The target was a MutT/nudix-family hydrolase from Burkholderiales.

Target sequence: MEPQPHPSTPVRRSMRLVLLNGRDELLLMKVALPDRTFWCTIGGGMDAGETPQQAARRELREETGLTDRDVVWGPPVWYGEHRLQRDGVLTLHQETFLLVRTVCTDVSTDRMTEQERQVVKSFKWWSLAALKKTREFVVPPSLVRHLEPLLAGAIPSHTLQIDLGNERRPA

Starting minibinder sequence: MSSPGSEAARAARERIQKRITKRAKEGLEAGLLTEREFMNYMVLSFFFMRDEELLEALEKDLERILRERAAQ

Folding the sequences together gives this model.
């Protein structure tokens, strides 16, 4: 019996926070890059040696100043992947979106990293109605579609795979 | 404060991000990228800001696309 080789694709993981306040508004951060701005969920990549919970707590504190005592941690609700293909080699980035609730409305940027501080311009609590009306870029493009049932109380029994918009048009 | 990584590693990641931004903007202006593609590169460069391997992969992917489309 021959062992079968199992090549593994390099994988990197991020934790994103679907952070909701008592009015069911979602916290997004505005990122301004040269010539373009967009709104995205808070969160980011896991550091080496972190568990998903450790990464989520760290990102929460860095980007909002909130700690475990300020929030109720919920389940992962959404999952998506970014796939990059170069020279025939696939690199996989996995994003997990965690449901998080808070009664707090004030956030602090005092602990934000210098790199983020250069491009993150503001934070805003967005109602579902505002998200449906806005013409600003909000990522992922599927955010409203998946947020709406969540706010109606339909928390998935398992994490839903969502489209992050990471594929370009086919040639 | 940033995670316990070195300041040199952070500076290296920032340089890659700046190159991606510059090249993606040039691609958009030259008609080699659509506006959606340009925005995707900007979003991914921010999402990958703490992962040098992913930033390098993104840069190489961008350069590949620009090269292929400029040859057409």
């Amino acid at each position: 019996m021959e062992p079968q080789p199992h090549p593994s694709t390099p994988v990197r993981r991020s934790m994103r926070l679907v952070l909701l306040n008592g009015r069911d508004e979602l916290l997004l951060m505005k990122v301004a890059l040269p010539d373009r701005t967009f709104w995205c969920t808070i969160g980011g990549g896991m550091d080496a040696g972190e568990t998903p919970q450790q990464a989520a707590r760290r990102e929460l504190r860095e980007e909002t100043g909130l700690t475990d005592r300020d929030v109720v941690w919920g389940p992962p609700v959404w999952y998506g992947e970014h796939r990059l293909q170069r020279d025939g080699v696939l690199t996989l980035h996995q994003e997990t979106f965690l449901l998080v609730r808070t009664v707090c409305t004030d956030v602090s940027t005092d602990r934000m990293t210098e790199q983020e501080r250069q491009v993150v311009k503001s934070f805003k609590w967005w109602s579902l109605a505002a998200l449906k009306k806005t013409r600003e870029f909000v990522v992922p493009p599927s955010l409203v579609r998946h947020l709406e049932p969540l706010l109606a109380g339909a928390i998935p029994s398992h994490t839903l795979q969502i489209d992050l918009g990471n594929e370009r048009r086919p040639a | 404060m940033s995670s316990p990584g070195s300041e040199a590693a952070r500076a290296a990641r920032e340089r890659i991000q700046k190159r991606i931004t510059k090249r993606a903007k040039e691609g958009l202006e030259a008609g080699l990228l659509t506006e959606r593609e340009f925005m995707n590169y900007m979003v991914l460069s921010f999402f990958f800001m703490r992962d040098e391997e992913l930033l390098e992969a993104l840069e190489k992917d961008l350069e590949r696309i620009l090269r292929e489309r400029a040859a057409q």

All structures and binding effects described here were computed, not measured.

The first mutant, D51E, underperformed the starting design in silico by a wide margin. Binder Asp51, in the loop after helix 2, had formed a salt bridge with target Arg12. Glutamate kept the charge but gave no reliable pose, so side-chain length may matter here.

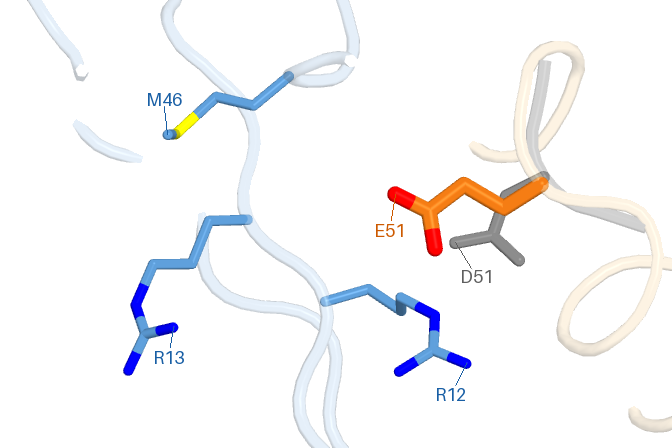
D51E overlaid on the earlier pose near target Arg12, with the old side chain gray, the new one orange and target residues blue. These views use one predicted model apiece and draw its polar contacts as dashes; some don't hold up in repeat predictions, and the text doesn't count them.

With N40Y, predicted affinity fell sharply. Binder Asn40, on helix 2, had hydrogen-bonded to the backbone of target Gly165. The larger tyrosine may not have fitted this arrangement, although no dependable complex emerged to show it.

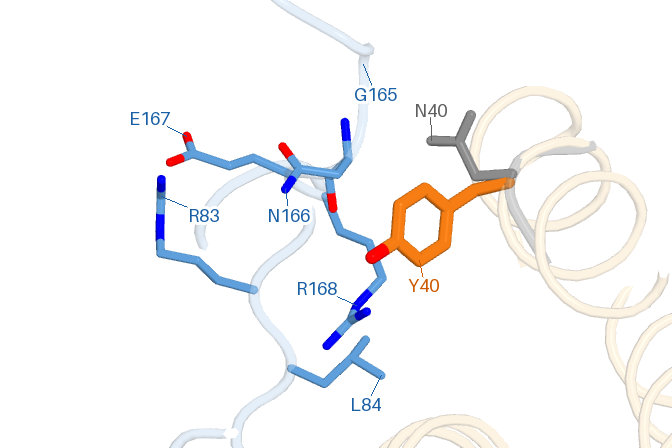
N40Y overlaid on the earlier pose near target Gly165 and Asn166.

M42L also caused a steep fall in predicted affinity. Binder Met42, on helix 2, had rested against target Leu33. Leucine is similarly hydrophobic but branched and less flexible, which may explain why its docking was uncertain.

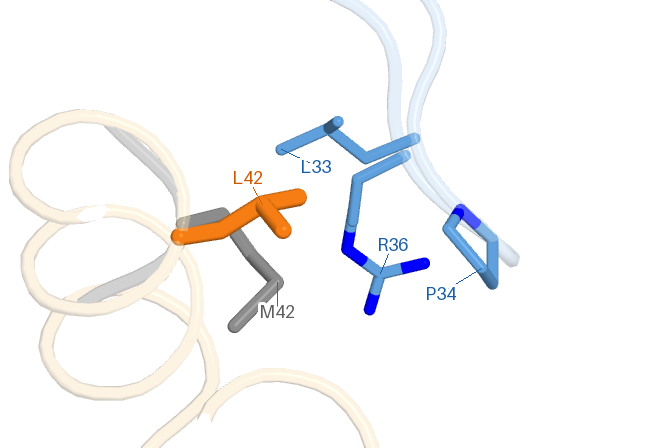
M42L overlaid on the earlier pose beside target Leu33.

E35D+L44A underperformed badly in silico. On binder helix 2, Glu35 had paired with target Arg36, and Leu44 had lain against target His82. Both side chains were shortened and no convincing pose remained, but their effects could not be separated.

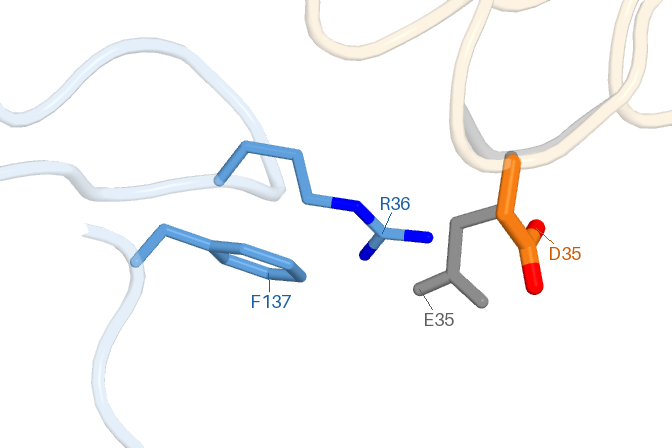
E35D overlaid on the earlier pose near target Arg36 and Phe137.

F47R+K60E raised predicted affinity greatly and became the working design. Binder Phe47, on helix 2, had contacted target Arg16 and Cys40. Arginine stayed against Arg16, despite their like charges, and formed a salt bridge with target Glu95. On helix 3, binder Glu60 kept the lysine's contact with target Arg86 and hydrogen-bonded to the backbone of target Asp87, though near that residue's negative charge. Either edit could have driven the gain. Nearby contacts shifted too, with binder Asn40 now against target Asn166.

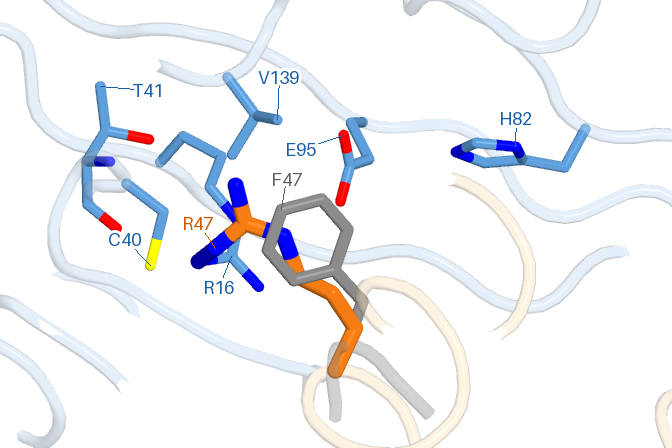
F47R with target Arg16, Cys40, Thr41 and Glu95.

On this background, N40Y outperformed the working design in silico and was carried forward. Where binder Asn40 had touched only target Asn166, tyrosine packed against target His82, Gly165 and Asn166 and hydrogen-bonded to His82. The same edit had been harmful earlier, suggesting that F47R+K60E had altered the fit enough to accommodate the ring.

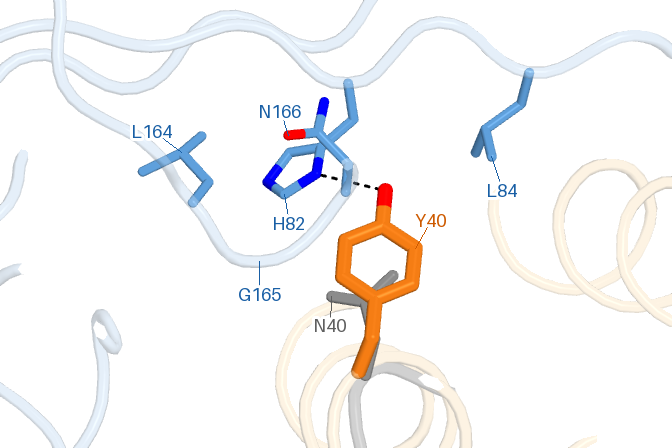
N40Y with target His82, Gly165 and Asn166.

Predicted affinity dropped steeply with F48E. Binder Phe48, on helix 2, had packed against target Leu84 and His93. Glutamate retained His93 but lost Leu84 and lay near target Glu95. Trading hydrophobic contact for charge repulsion probably accounted for the drop.

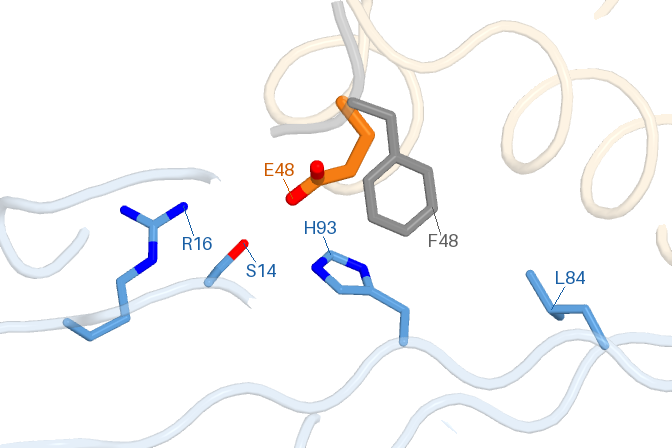
F48E with target Leu84 and His93.

R10I+F38Y+M49R left predicted affinity essentially unchanged and was not kept. On binder helix 1, Ile10 lost the arginine's contact with target Gln115, while on helix 2, Tyr38 lay against target Arg36 as phenylalanine had. In the binder loop, Arg49 gave up the methionine's backbone hydrogen bond to Gln115 but gained salt bridges with target Glu63 and Glu116. Gains and losses may have cancelled.

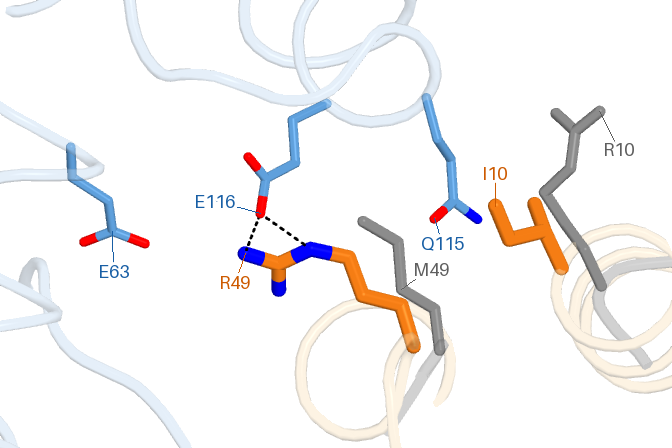
M49R and R10I with target Glu63, Gln115 and Glu116.

E37N+R64K+E68K underperformed heavily in silico, with no trustworthy pose. Binder Glu37, on helix 2, had hydrogen-bonded to the backbone of target Arg169, and on helix 3, Arg64 and Glu68 had sat near target Arg168, the latter only grazing it. Removing acidic groups beside these target arginines may have been unfavorable.

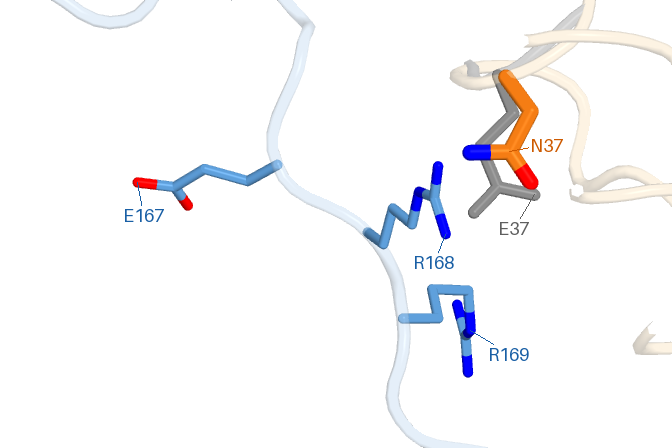
E37N overlaid on the earlier pose near target Arg168 and Arg169.

For M39E+Y40E+D51N, predicted affinity fell a long way and the binding mode became uncertain. Binder Met39, on helix 2, had contacted target Arg36, Phe38 and Phe137. The edits put a charge against that partly aromatic surface, removed the binder's Tyr40 ring and neutralized the Asp51 partner of target Arg12. Any of these could have been responsible.

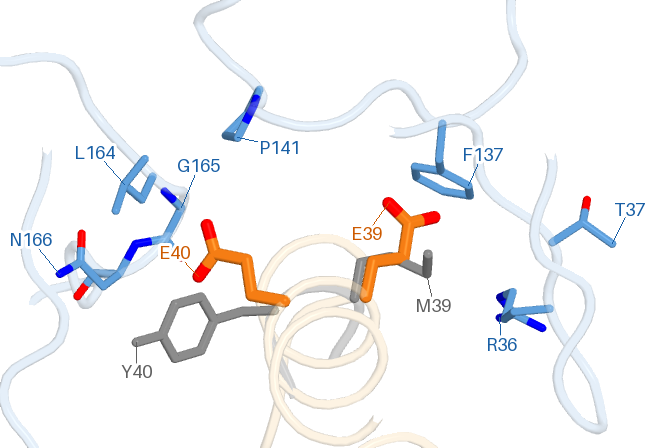
M39E and Y40E overlaid on the earlier pose near target Phe137, Gly165 and Asn166.

L44R alone produced a large fall in predicted affinity. Binder Leu44 had packed against target His82, and arginine yielded no credible complex. Together with the earlier mutant carrying alanine here, this suggested a need for a medium-sized hydrophobic side chain.

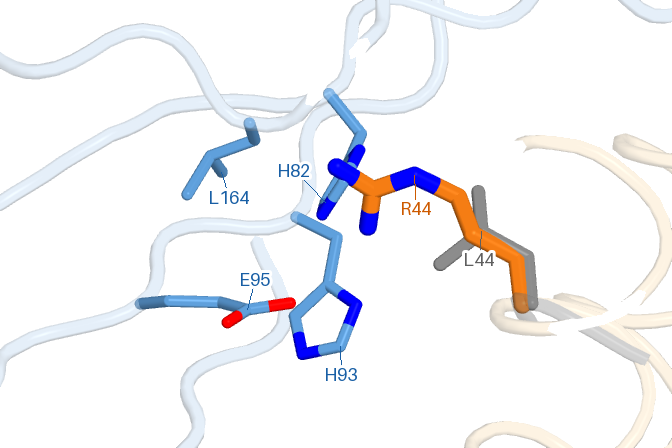
L44R overlaid on the earlier pose near target His82 and His93.

M49R by itself performed on a par with the working design in silico and was set aside. Binder Arg49 formed a salt bridge with target Glu116 but lost the methionine's contacts with target Gln115, apparently an even exchange.

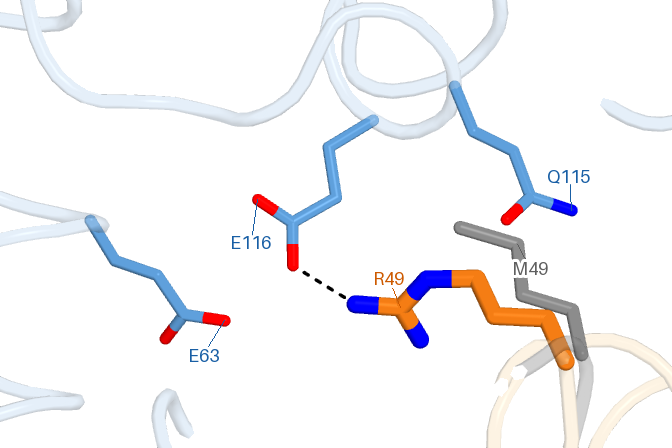
M49R with target Glu63, Gln115 and Glu116.

Predicted affinity held steady with E35D, which was not retained. Binder Glu35 had paired with target Arg36 and touched target Phe137, whereas aspartate only brushed Arg36. These contacts thus seemed dispensable, pointing to L44A as the likelier cause of the earlier E35D+L44A loss, albeit on a different background.

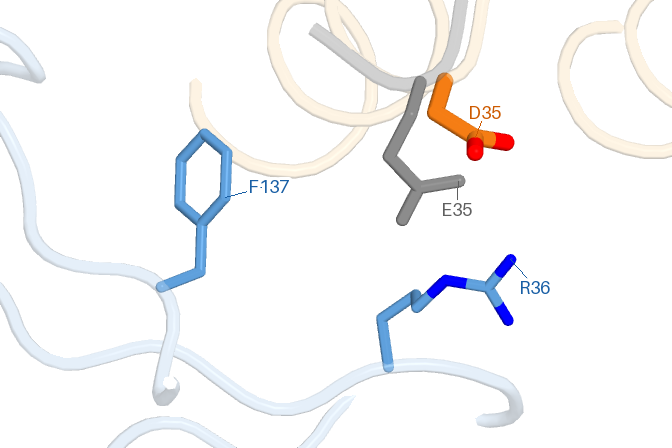
E35D with target Arg36 and Phe137.

Y40L underperformed severely in silico and could not be placed reliably. Leucine lacks both the ring that binder Tyr40 had laid against target His82, Gly165 and Asn166 and any group able to hydrogen-bond. Since asparagine had been tolerated, polarity may matter here as well as shape.

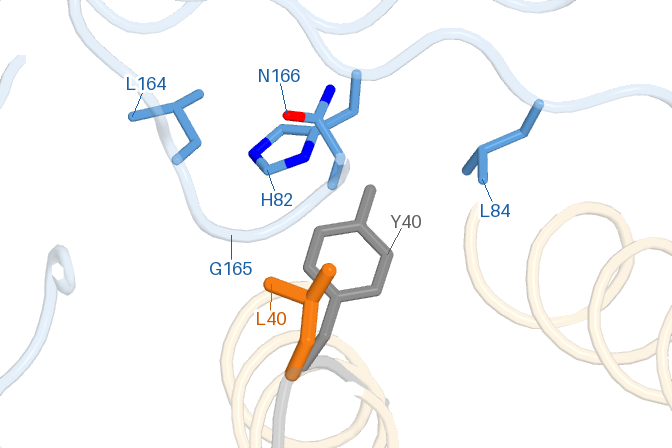
Y40L overlaid on the earlier pose near target His82, Gly165 and Asn166.

E35Q+E53Q+D61K sent predicted affinity down sharply, leaving no well-defined pose. Binder Glu35 had paired with target Arg36, and on helix 3, Glu53 and Asp61 had paired with target Arg12 and Arg168, respectively. The edits removed these acidic partners and put a positive charge beside Arg168, probably spoiling the charge match collectively.

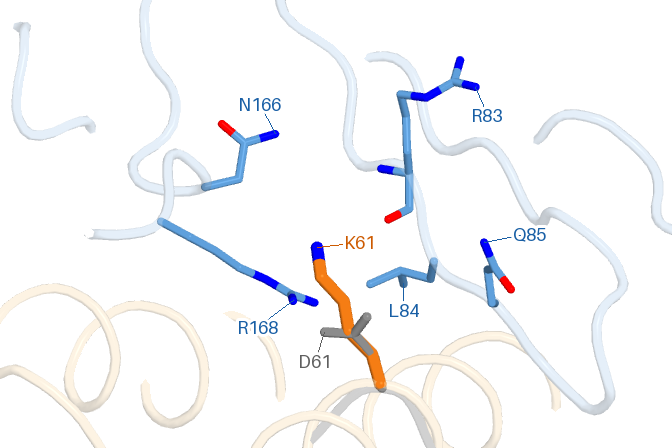
D61K overlaid on the earlier pose near target Leu84 and Arg168.

R36G made no appreciable difference to predicted affinity and was not adopted. Binder Arg36, on helix 2, had only skimmed target Pro141 and Gly165, and glycine made no lasting contact. The arginine apparently contributed little.

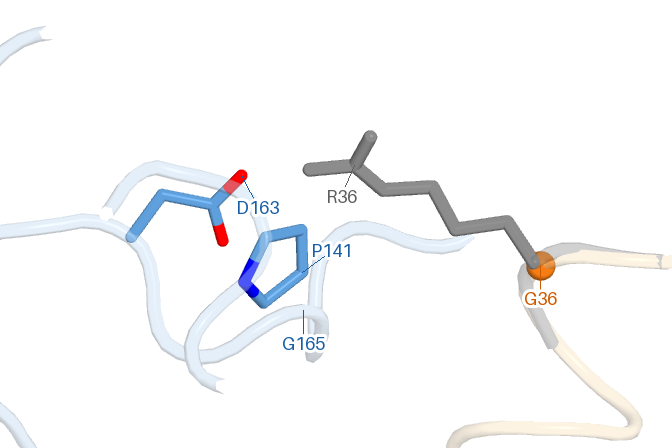
R36G with target Pro141, Asp163 and Gly165.

With R10M+E37I+M42E, predicted affinity fell steeply and docking was again unreliable. Binder Arg10 had touched target Gln115, Glu37 had hydrogen-bonded to the backbone of target Arg169, and Met42 had packed against target Leu33. A charge beside that leucine was a plausible cause, given the sensitivity seen with M42L, but it was not tested alone.

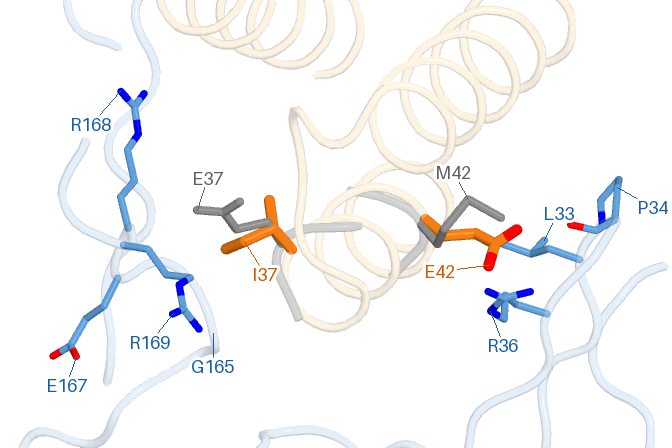
E37I and M42E overlaid on the earlier pose near target Leu33 and Arg169.

T21R+R36D+F38Y outperformed the working design in silico and replaced it. On binder helix 1, Thr21 had made no persistent contact, whereas the longer arginine reached target Leu33. Binder Asp36 only grazed target Phe137, and Tyr38 kept the phenylalanine's contact with target Arg36. The new packing on Leu33 may have helped, but no edit was isolated, and some contacts with target Arg168 and Arg169 were lost.

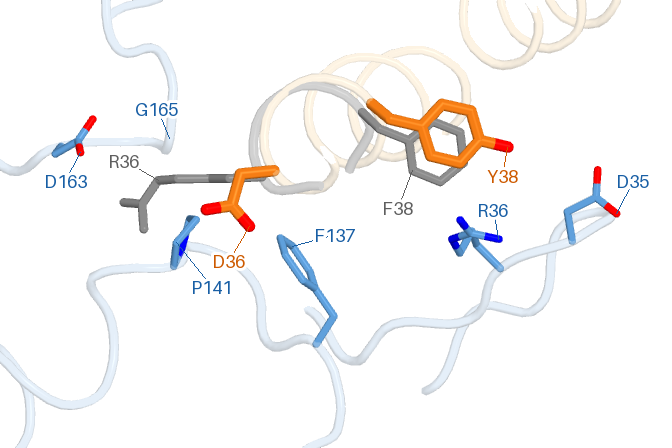
F38Y and R36D with target Asp35, Arg36 and Phe137.

The best design overall was therefore T21R+R36D+F38Y+N40Y+F47R+K60E. It had a confidently modelled interface and far outperformed the starting design in silico.

Final minibinder sequence: MSSPGSEAARAARERIQKRIRKRAKEGLEAGLLTEDEYMYYMVLSFRFMRDEELLEALEEDLERILRERAAQ

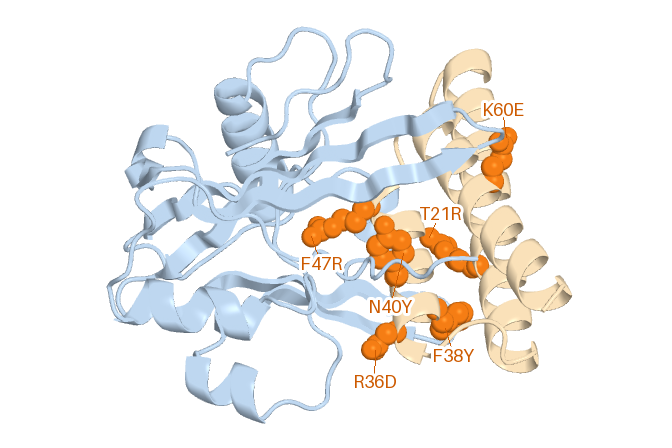
The final complex, with the target pale blue, the binder pale orange and the side chains changed from the start as orange spheres.

Overall, the predictions favored a largely hydrophobic face on binder helix 2: Met39 against target Phe38 and Phe137, Met42 against Leu33, Leu44 against His82, and Phe48 against Leu84 and His93. Binder Val43 and Phe46 extended this face but were never varied. Binder position 40 favored tyrosine, which hydrogen-bonded to target His82, but only once F47R+K60E was present. In the final model, binder Arg47 packed against target Arg16 and Cys40 and hydrogen-bonded to Thr41.

Around this core, the predictions favored acidic binder residues facing the target's arginines: Asp51 and Glu53 at Arg12, Glu56 and Glu60 at Arg86, and Asp61 at Arg168. Binder positions 35, 36 and 49 tolerated the single edits tried. The changes to avoid were charges at binder positions 44 and 48, leucine at 40 or 42, a longer acid at 51 and, on the evidence of combined edits only, charges at 39 or 42 and removal of several acidic groups at once.